What Makes a Nanobody Suit the Fungal Protease ATP23: Questions and Predictions

The target is ATP23, a mitochondrial inner membrane protease from fungi; the stretch used here may be only one domain of it. The binder is a nanobody, a single antibody domain that reaches its target mainly through three loops, CDR1, CDR2 and CDR3. Residues are numbered sequentially along each chain as shown.

Target sequence: MSDTNGQVTTTPASVPSVQEELTPEKKASLCAKCDEHKKWMMEYSPSVRFMFEQIKQAGGYVSPNKIKCEICPDPKLGGFHPELGIQLCANYIPDKWVLNDTLSHELVHWYDNTRFKVDWMNLRHHACSEIRAASLSGECAIMTEFWRNSGMMRIAKGHQVCVKRRAALSVVGHPKCRDMDHANQIVDEVFRSCFNDTRPFEMIYR

Starting binder sequence: QVQLVESGGGLVQVGGSLRLSCVVSGSVSEILSMGWYRQAPGKRREMVADIHRSGKIDYAGSVKGRFTISRDNAKKTSYLQMNNVKPEDTGVYYCRLLSFNEYWGQGTQVTVSS

The starting site centers on a target strand running through His81, Leu84 and Gln87, flanked by the target's N-terminal segment and by loop residues such as Pro73 and Lys76. The binder's Phe100, in CDR3, lies along the strand, and its backbone hydrogen-bonds to the target's Gln7 and Lys76. In CDR1, Leu32 packs against Asn5, His81, Glu83 and Leu84, while Glu30 forms a salt bridge with Lys66. Nothing here is measured: structures and outcomes alike are computed, each effect being called from how a structure prediction model rates the interface. Each variant makes several edits at once to the best design so far, so the effect of a single edit often stays uncertain.

What happens with phenylalanine in place of Leu98 and phenylalanine in place of Tyr103, both in CDR3? Leu98 packs on the target's Thr4, while Tyr103 has no steady contact with the target.

Prediction: the pair is computed to be favorable, and both edits are carried forward. Phe98 now reaches Thr4, Gln7, His81 and Leu84, and Phe103 rests on Pro73. The larger aromatic ring at 98 probably helps by covering more of the target, though the variant does not separate the two edits.

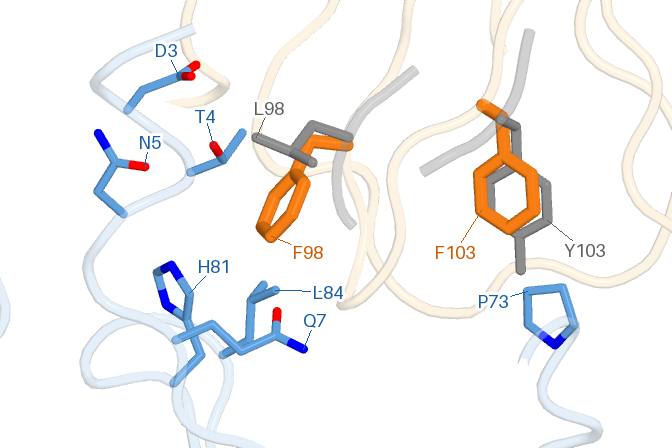
Phenylalanine in place of Leu98 and of Tyr103, with the old side chains gray, the new ones orange and target residues including Thr4, His81, Leu84 and Pro73 blue. Dashes in these pictures mark polar contacts in a single prediction; a bond that most other predictions lack is treated as absent in the text.

What if the best design so far takes glutamine in place of Leu32, tyrosine in place of Arg96 and leucine in place of Phe98? Leu32 packs on the target's Glu83 and Leu84. Arg96, at the start of CDR3, touches Met1 and pairs with the opposite charge of Asp3. Phe98 has the contacts just described.

Prediction: affinity is expected to fall sharply, and the best design stays as it was. The model no longer settles on a binding pose, so there are no new contacts to read. One plausible contributor is glutamine's polarity, which suits the target's Leu84 less well than leucine does.

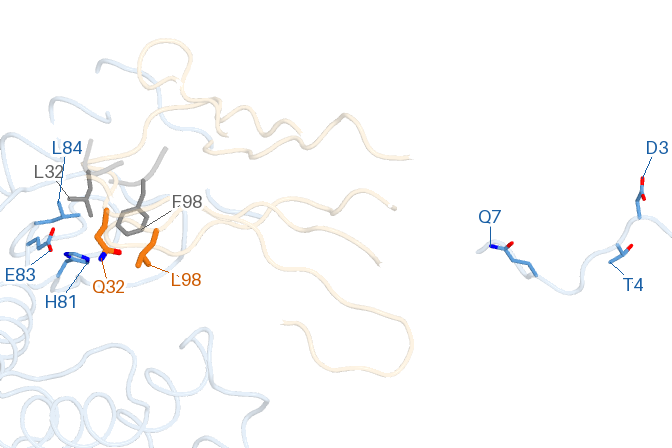
Glutamine in place of Leu32 and leucine in place of Phe98, near target residues Thr4, Gln7, His81, Glu83 and Leu84.

How does the same design respond to alanine in place of Leu32, tyrosine in place of His52 and isoleucine in place of Phe98? Leu32 and Phe98 keep the roles above, and His52, in CDR2, hydrogen-bonds to the target's Glu83.

Prediction: this variant is predicted to bind much worse and is set aside. Again no dependable pose emerges. Alanine is smaller than leucine and isoleucine lacks an aromatic ring, so lost packing is a likely factor, but the share of each edit is unknown.

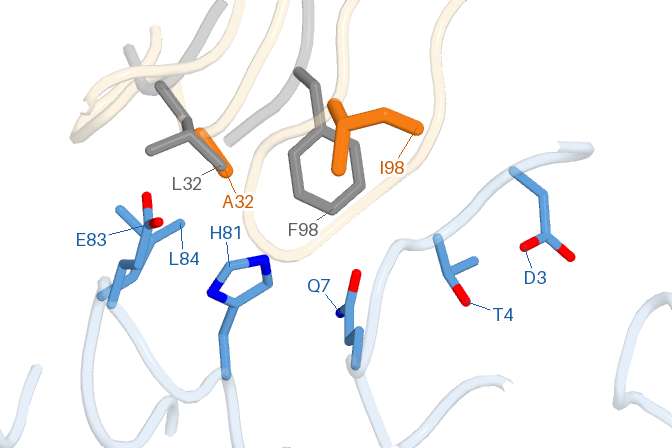
Isoleucine in place of Phe98 and alanine in place of Leu32, near target residues Thr4, Gln7, His81, Glu83 and Leu84.

What do glycine in place of Ser29, isoleucine in place of Arg96 and tyrosine in place of Glu102 do together? Ser29, in CDR1, packs on the target's Lys68 and hydrogen-bonds to Glu70. Arg96 holds its salt bridge to Asp3, and Glu102, in CDR3, touches nothing steadily.

Prediction: predicted affinity rises, and all three edits are carried forward. The binder shifts on the target. Gly29 makes no steady contact and the Asp3 salt bridge is gone, but Tyr102 packs on Pro175 and Ile96 lies at its edge. Leu32 regains His81, and Glu30 trades its salt bridge with Lys66 for packing on Leu84. Nonpolar and aromatic side chains probably suit the proline better than charged ones.

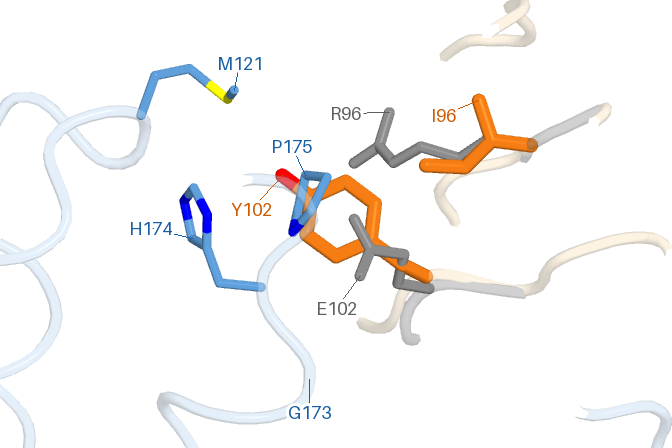
Tyrosine in place of Glu102 and isoleucine in place of Arg96, with the old binder laid onto the new pose, near target residues Met121, Gly173, His174 and Pro175.

Can the best design so far accept alanine in place of Ser27 and alanine in place of Ile96? Both old residues have only marginal contacts: Ser27, in CDR1, with the target's Pro73, and Ile96 with Pro175.

Prediction: the combination is computed to be strongly unfavorable, so neither edit is kept. Ala27 keeps its slight touch on Pro73, while Ala96 loses Pro175. That small change in contacts does not account for so large a drop.

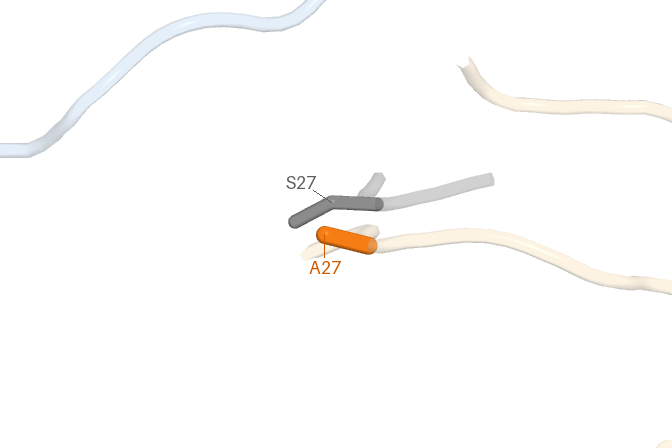
Alanine in place of Ser27, with no target residue close enough to be drawn.

What follows from arginine in place of His52 and aspartate in place of Phe100? His52 hydrogen-bonds to the target's Glu83. Phe100 packs on Gly79, Phe80, Leu84, Gly85, Ile86 and Gln87, the widest contact in the design.

Prediction: the variant is expected to reduce affinity greatly, leaving the best design unchanged. The model gives no reliable pose. A charged aspartate is a poor match for the nonpolar surface that Phe100 covers, which may be much of the reason, although His52 changes too.

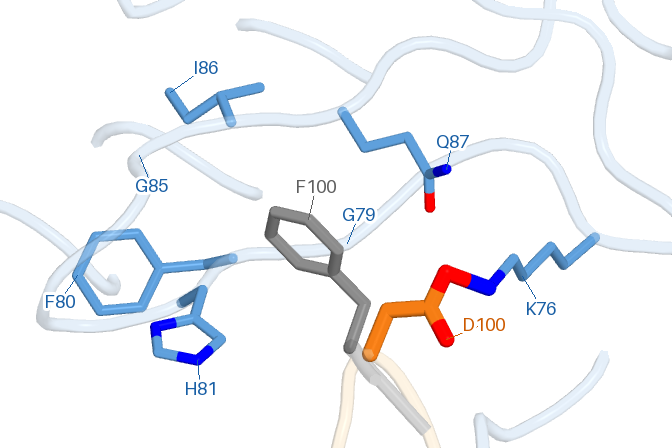
Aspartate in place of Phe100, near target residues Gly79, Phe80, His81, Ile86 and Gln87.

And arginine in place of Ser27, methionine in place of Leu32 and glycine in place of Phe100? Ser27 grazes the target's Pro73, Leu32 packs on His81, Glu83 and Leu84, and Phe100 covers the strand as before.

Prediction: a large loss of affinity is predicted, and the edits are dropped. The pose is again lost. Glycine has no side chain to replace the phenylalanine ring, a likely contributor, though the three edits cannot be told apart.

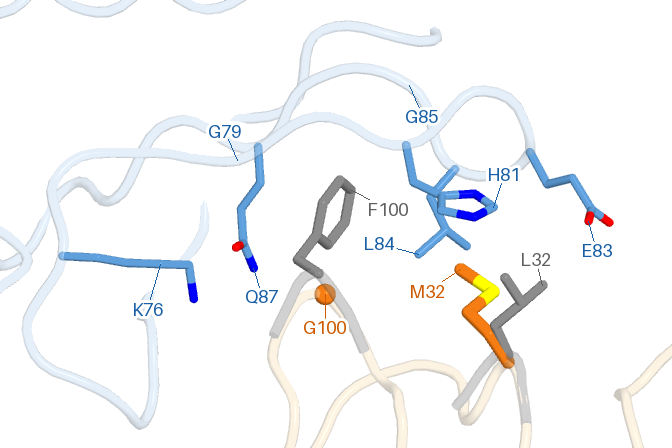
Glycine in place of Phe100 and methionine in place of Leu32, laid onto the earlier design's pose, near target residues Gly79, His81, Glu83, Leu84 and Gln87.

What is the effect of asparagine in place of His52 and serine in place of Tyr102? His52 hydrogen-bonds to the target's Glu83, and Tyr102 packs on Pro175.

Prediction: this pair is predicted to bind far worse, so the best design stands. No trustworthy placement remains. Serine is small and lacks the ring that packs on the proline, which probably matters, but the swap at His52 may share the blame.

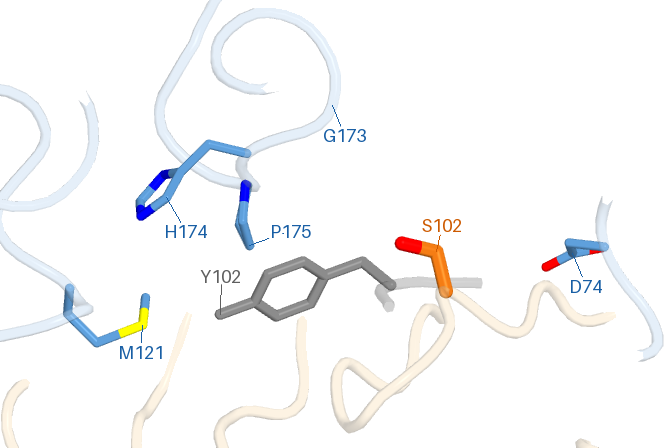
Serine in place of Tyr102, near target residues Asp74, Met121, Gly173, His174 and Pro175.

How does glutamate in place of Asp58, in CDR2, fare alongside serine in place of Asn101, in CDR3? Asp58 has no steady contact with the target, while Asn101 hydrogen-bonds to Asp74.

Prediction: the two edits together are expected to enhance affinity, and both are carried forward. Glu58 still touches nothing steadily, but Ser101 hydrogen-bonds to both Asp74 and Lys76. The extra polar contact is a reasonable explanation, without proving that position 101 deserves all the credit.

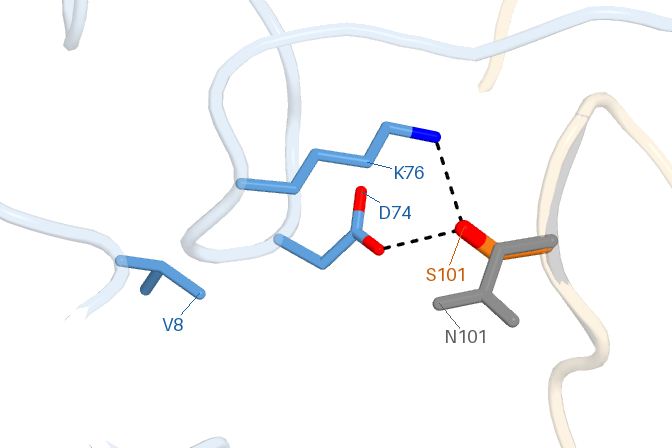
Serine in place of Asn101, near target residues Val8, Asp74 and Lys76.

What if threonine stands in place of Ser101 and proline in place of Tyr102? Ser101 hydrogen-bonds to the target's Asp74 and Lys76, and Tyr102 now packs on both His174 and Pro175.

Prediction: predicted affinity falls steeply, and the best design so far remains. The binding pose dissolves. Threonine keeps a hydroxyl group, whereas proline lacks tyrosine's aromatic ring, so the loss at 102 is the likelier cause, though not an isolated one.

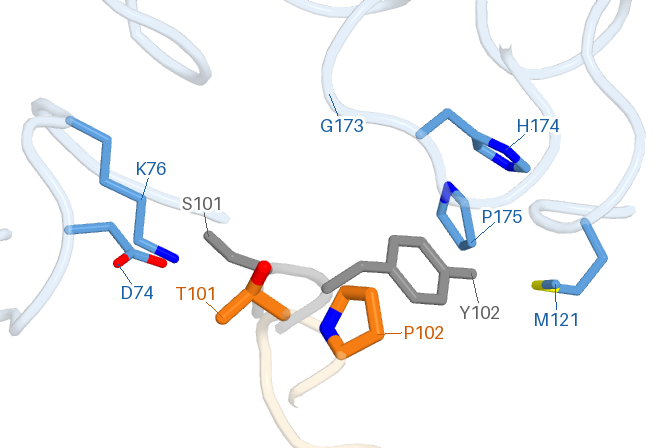
Proline in place of Tyr102 and threonine in place of Ser101, near target residues Asp74, Lys76, Met121, His174 and Pro175.

Does positive charge help, with arginine in place of Ser99 and arginine in place of Ser101? Ser99, in CDR3, only grazes the target's Lys76 and Leu84, while Ser101 holds its two hydrogen bonds.

Prediction: affinity is computed to be about unchanged, so the edits are not adopted. Arg99 forms a salt bridge with Glu70 and Arg101 one with Asp74, as opposite charges allow; Arg101 also hydrogen-bonds to Gln87. Glu30, however, loses its packing on Leu84. The contacts do not show why the new salt bridges bring no net gain.

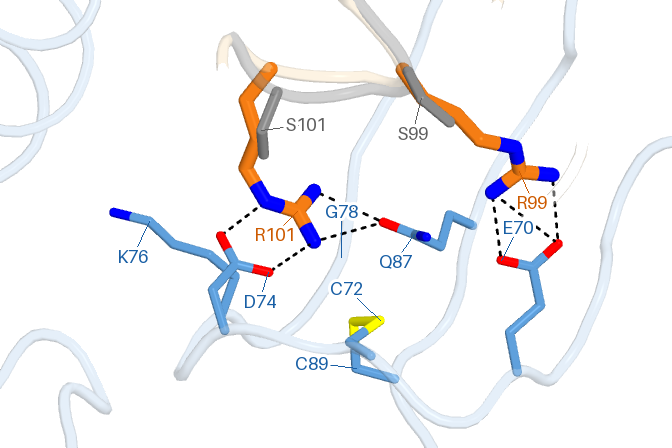
Arginine in place of Ser101 and of Ser99, near target residues Glu70, Asp74, Lys76 and Gln87.

What do tyrosine in place of Leu32 and tyrosine in place of Arg53 do? Leu32 packs on the target's His81, Glu83 and Leu84. Arg53, in CDR2, uses its side chain to hydrogen-bond to the backbone of Glu83.

Prediction: the variant is computed to be highly unfavorable and goes no further. Tyr32 keeps all three of leucine's contacts, but Tyr53 loses the hydrogen bond and only brushes Glu83. That lost polar contact may contribute, yet it seems a modest change for so large a fall.

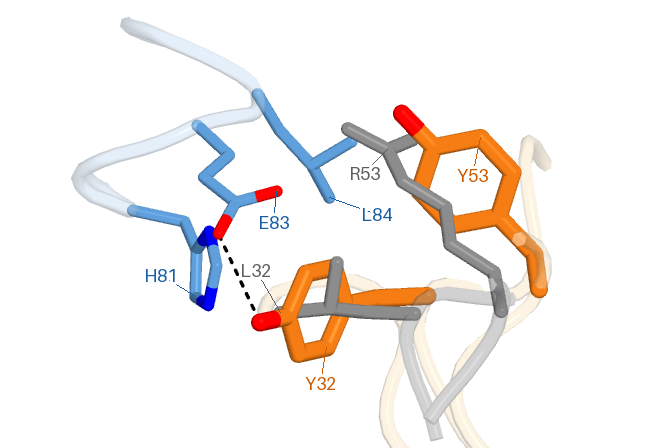
Tyrosine in place of Leu32 and of Arg53, near target residues His81, Glu83 and Leu84.

How about alanine in place of Leu32, aspartate in place of Ser99 and glutamate in place of Tyr102? Leu32 packs on the target's strand, Ser99 barely meets Lys76 and Leu84, and Tyr102 packs on His174 and Pro175.

Prediction: affinity is expected to drop heavily, and the best design is kept. No pose can be relied on. Two packing side chains are lost at once, one shrunk to alanine and one exchanged for a charged residue, which plausibly weakens the interface on both sides.

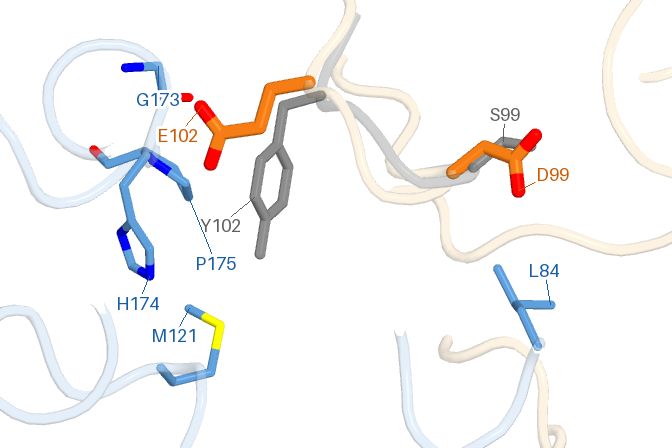
Glutamate in place of Tyr102 and aspartate in place of Ser99, laid onto the earlier design's pose, near target residues Leu84, Met121, His174 and Pro175.

What if only CDR3 changes, with leucine in place of Phe98 and glutamate in place of Tyr102? In the current pose Phe98 packs on the target's His81, and Tyr102 on His174 and Pro175.

Prediction: this variant is predicted to bind much worse, and it is discarded. The model finds no convincing pose. Both edits remove an aromatic ring from the interface, a likely common cause, but their separate effects are unknown.

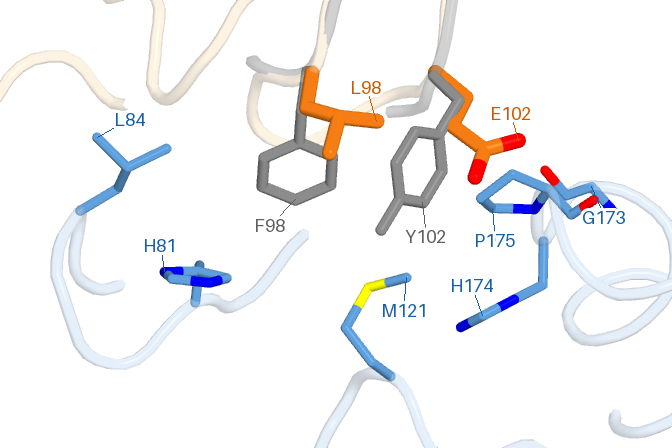
Glutamate in place of Tyr102 and leucine in place of Phe98, laid onto the earlier design's pose, near target residues His81, Leu84, His174 and Pro175.

Would a larger ring serve, with tryptophan in place of Phe98 and aspartate in place of Glu30? Phe98 packs on the target's His81, and Glu30 on Leu84.

Prediction: the pair is expected to reduce affinity, plainly but less drastically than edits that lose the pose, and the best design does not change. Trp98 packs on His81 and also Met121, Asp30 keeps Leu84, and Arg53 gains a salt bridge with Glu83. With contacts added rather than lost, they do not explain the decline.

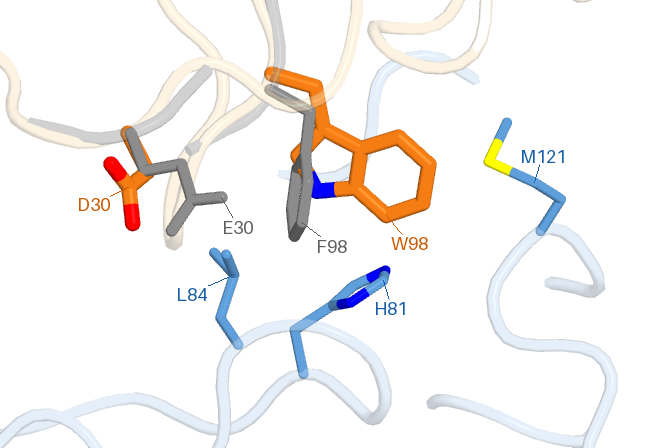
Tryptophan in place of Phe98 and aspartate in place of Glu30, near target residues His81, Leu84 and Met121.

What comes of glycine in place of Ser27, isoleucine in place of Phe98 and aspartate in place of Phe100? Ser27 grazes the target's Pro73, Phe98 packs on His81, and Phe100 spans Gly79 through Gln87.

Prediction: predicted affinity collapses, and none of the edits is retained. No pose holds. Placing a negative charge where Phe100 meets nonpolar residues is again a probable contributor, alongside the ring lost at 98.

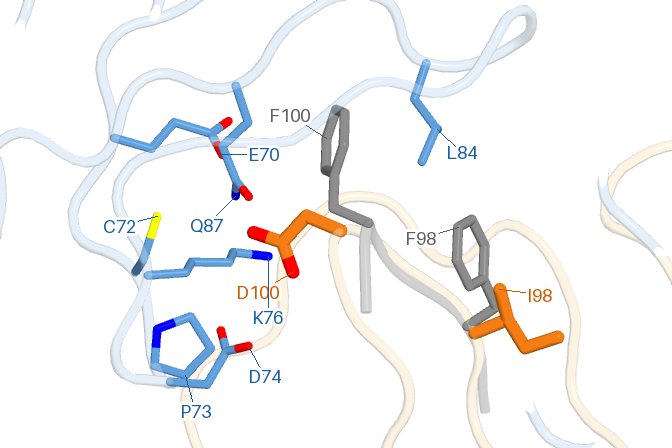
Aspartate in place of Phe100 and isoleucine in place of Phe98, laid onto the earlier design's pose, near target residues Pro73, Asp74, Lys76, Leu84 and Gln87.

And valine in place of Leu32, tyrosine in place of Arg53 and tyrosine in place of Ser101? Leu32 packs on the target's His81, Glu83 and Leu84, Arg53 hydrogen-bonds to the backbone of Glu83, and Ser101 hydrogen-bonds to Asp74 and Lys76.

Prediction: the trio is computed to be severely unfavorable, so the best design so far stands. The pose shifts. Val32 loses Glu83, Tyr53 only skims it, and Tyr101 packs on Pro73 and Lys76 without the hydrogen bonds. In the framework, Arg45 loses its hydrogen bond to the backbone of Pro175. Lost polar contacts probably matter, but no single edit can be blamed.

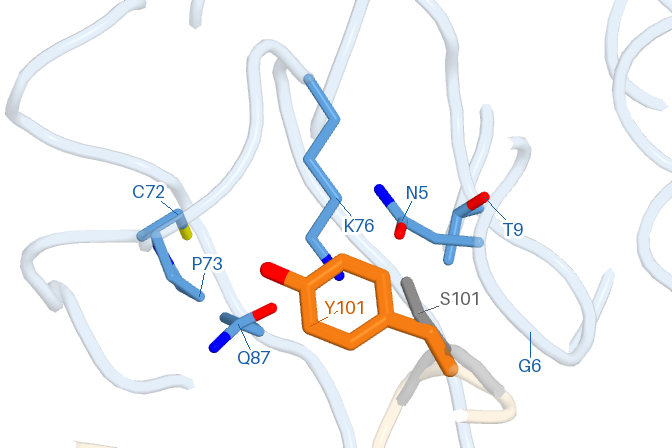
Tyrosine in place of Ser101, near target residues Asn5, Pro73, Lys76 and Gln87.

The overall best is therefore the design with serine at 101 and glutamate at 58, which also carries Gly29, Ile96, Phe98, Tyr102 and Phe103. It is predicted to bind far better than the starting design, and its modelled interface is confident.

Final binder sequence: QVQLVESGGGLVQVGGSLRLSCVVSGSVGEILSMGWYRQAPGKRREMVADIHRSGKIEYAGSVKGRFTISRDNAKKTSYLQMNNVKPEDTGVYYCILFSFSYFWGQGTQVTVSS

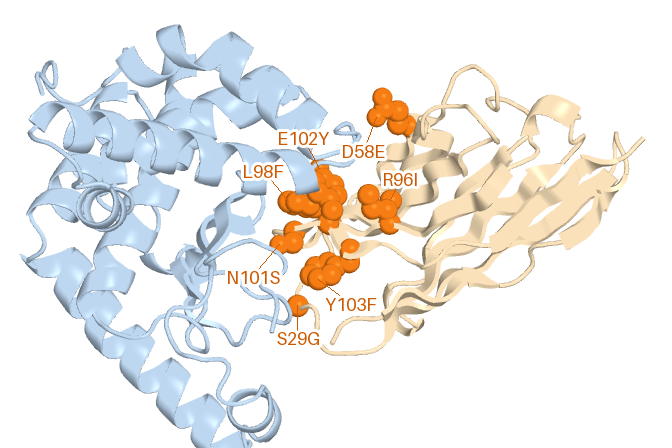
The whole final complex, target pale blue and binder pale orange, with the side chains that differ from the start shown as orange spheres.

What does this target want from a binder? The predictions favor an aromatic residue at 100, where phenylalanine covers the strand from Gly79 to Gln87; aspartate and glycine there both accompany large losses. They favor tyrosine at 102, against His174 and Pro175, over serine, proline or glutamate. At 98, phenylalanine looks better suited than leucine or isoleucine, and a larger tryptophan brings no gain. Leucine at 32 looks worth keeping, since every replacement, whether polar, smaller or aromatic, comes with a steep drop. All these losses occur in combinations, so each lesson is a tendency rather than an isolated effect.

Polar contacts complete the picture. His52 and Arg53 both engage Glu83, and variants that replace either fare far worse, though never with that edit alone. A small polar serine at 101 serves Asp74 and Lys76; arginine there, paired with another at 99, is predicted to be neutral. Arg45 adds a framework hydrogen bond to the backbone of Pro175 and Cys177. Isoleucine at 96 belongs to an improved design, while alanine there accompanies a loss the contacts leave unexplained. The predictions advise against putting charge or bare glycine at 100, removing the ring at 102, or assuming that more contacts or salt bridges mean stronger binding.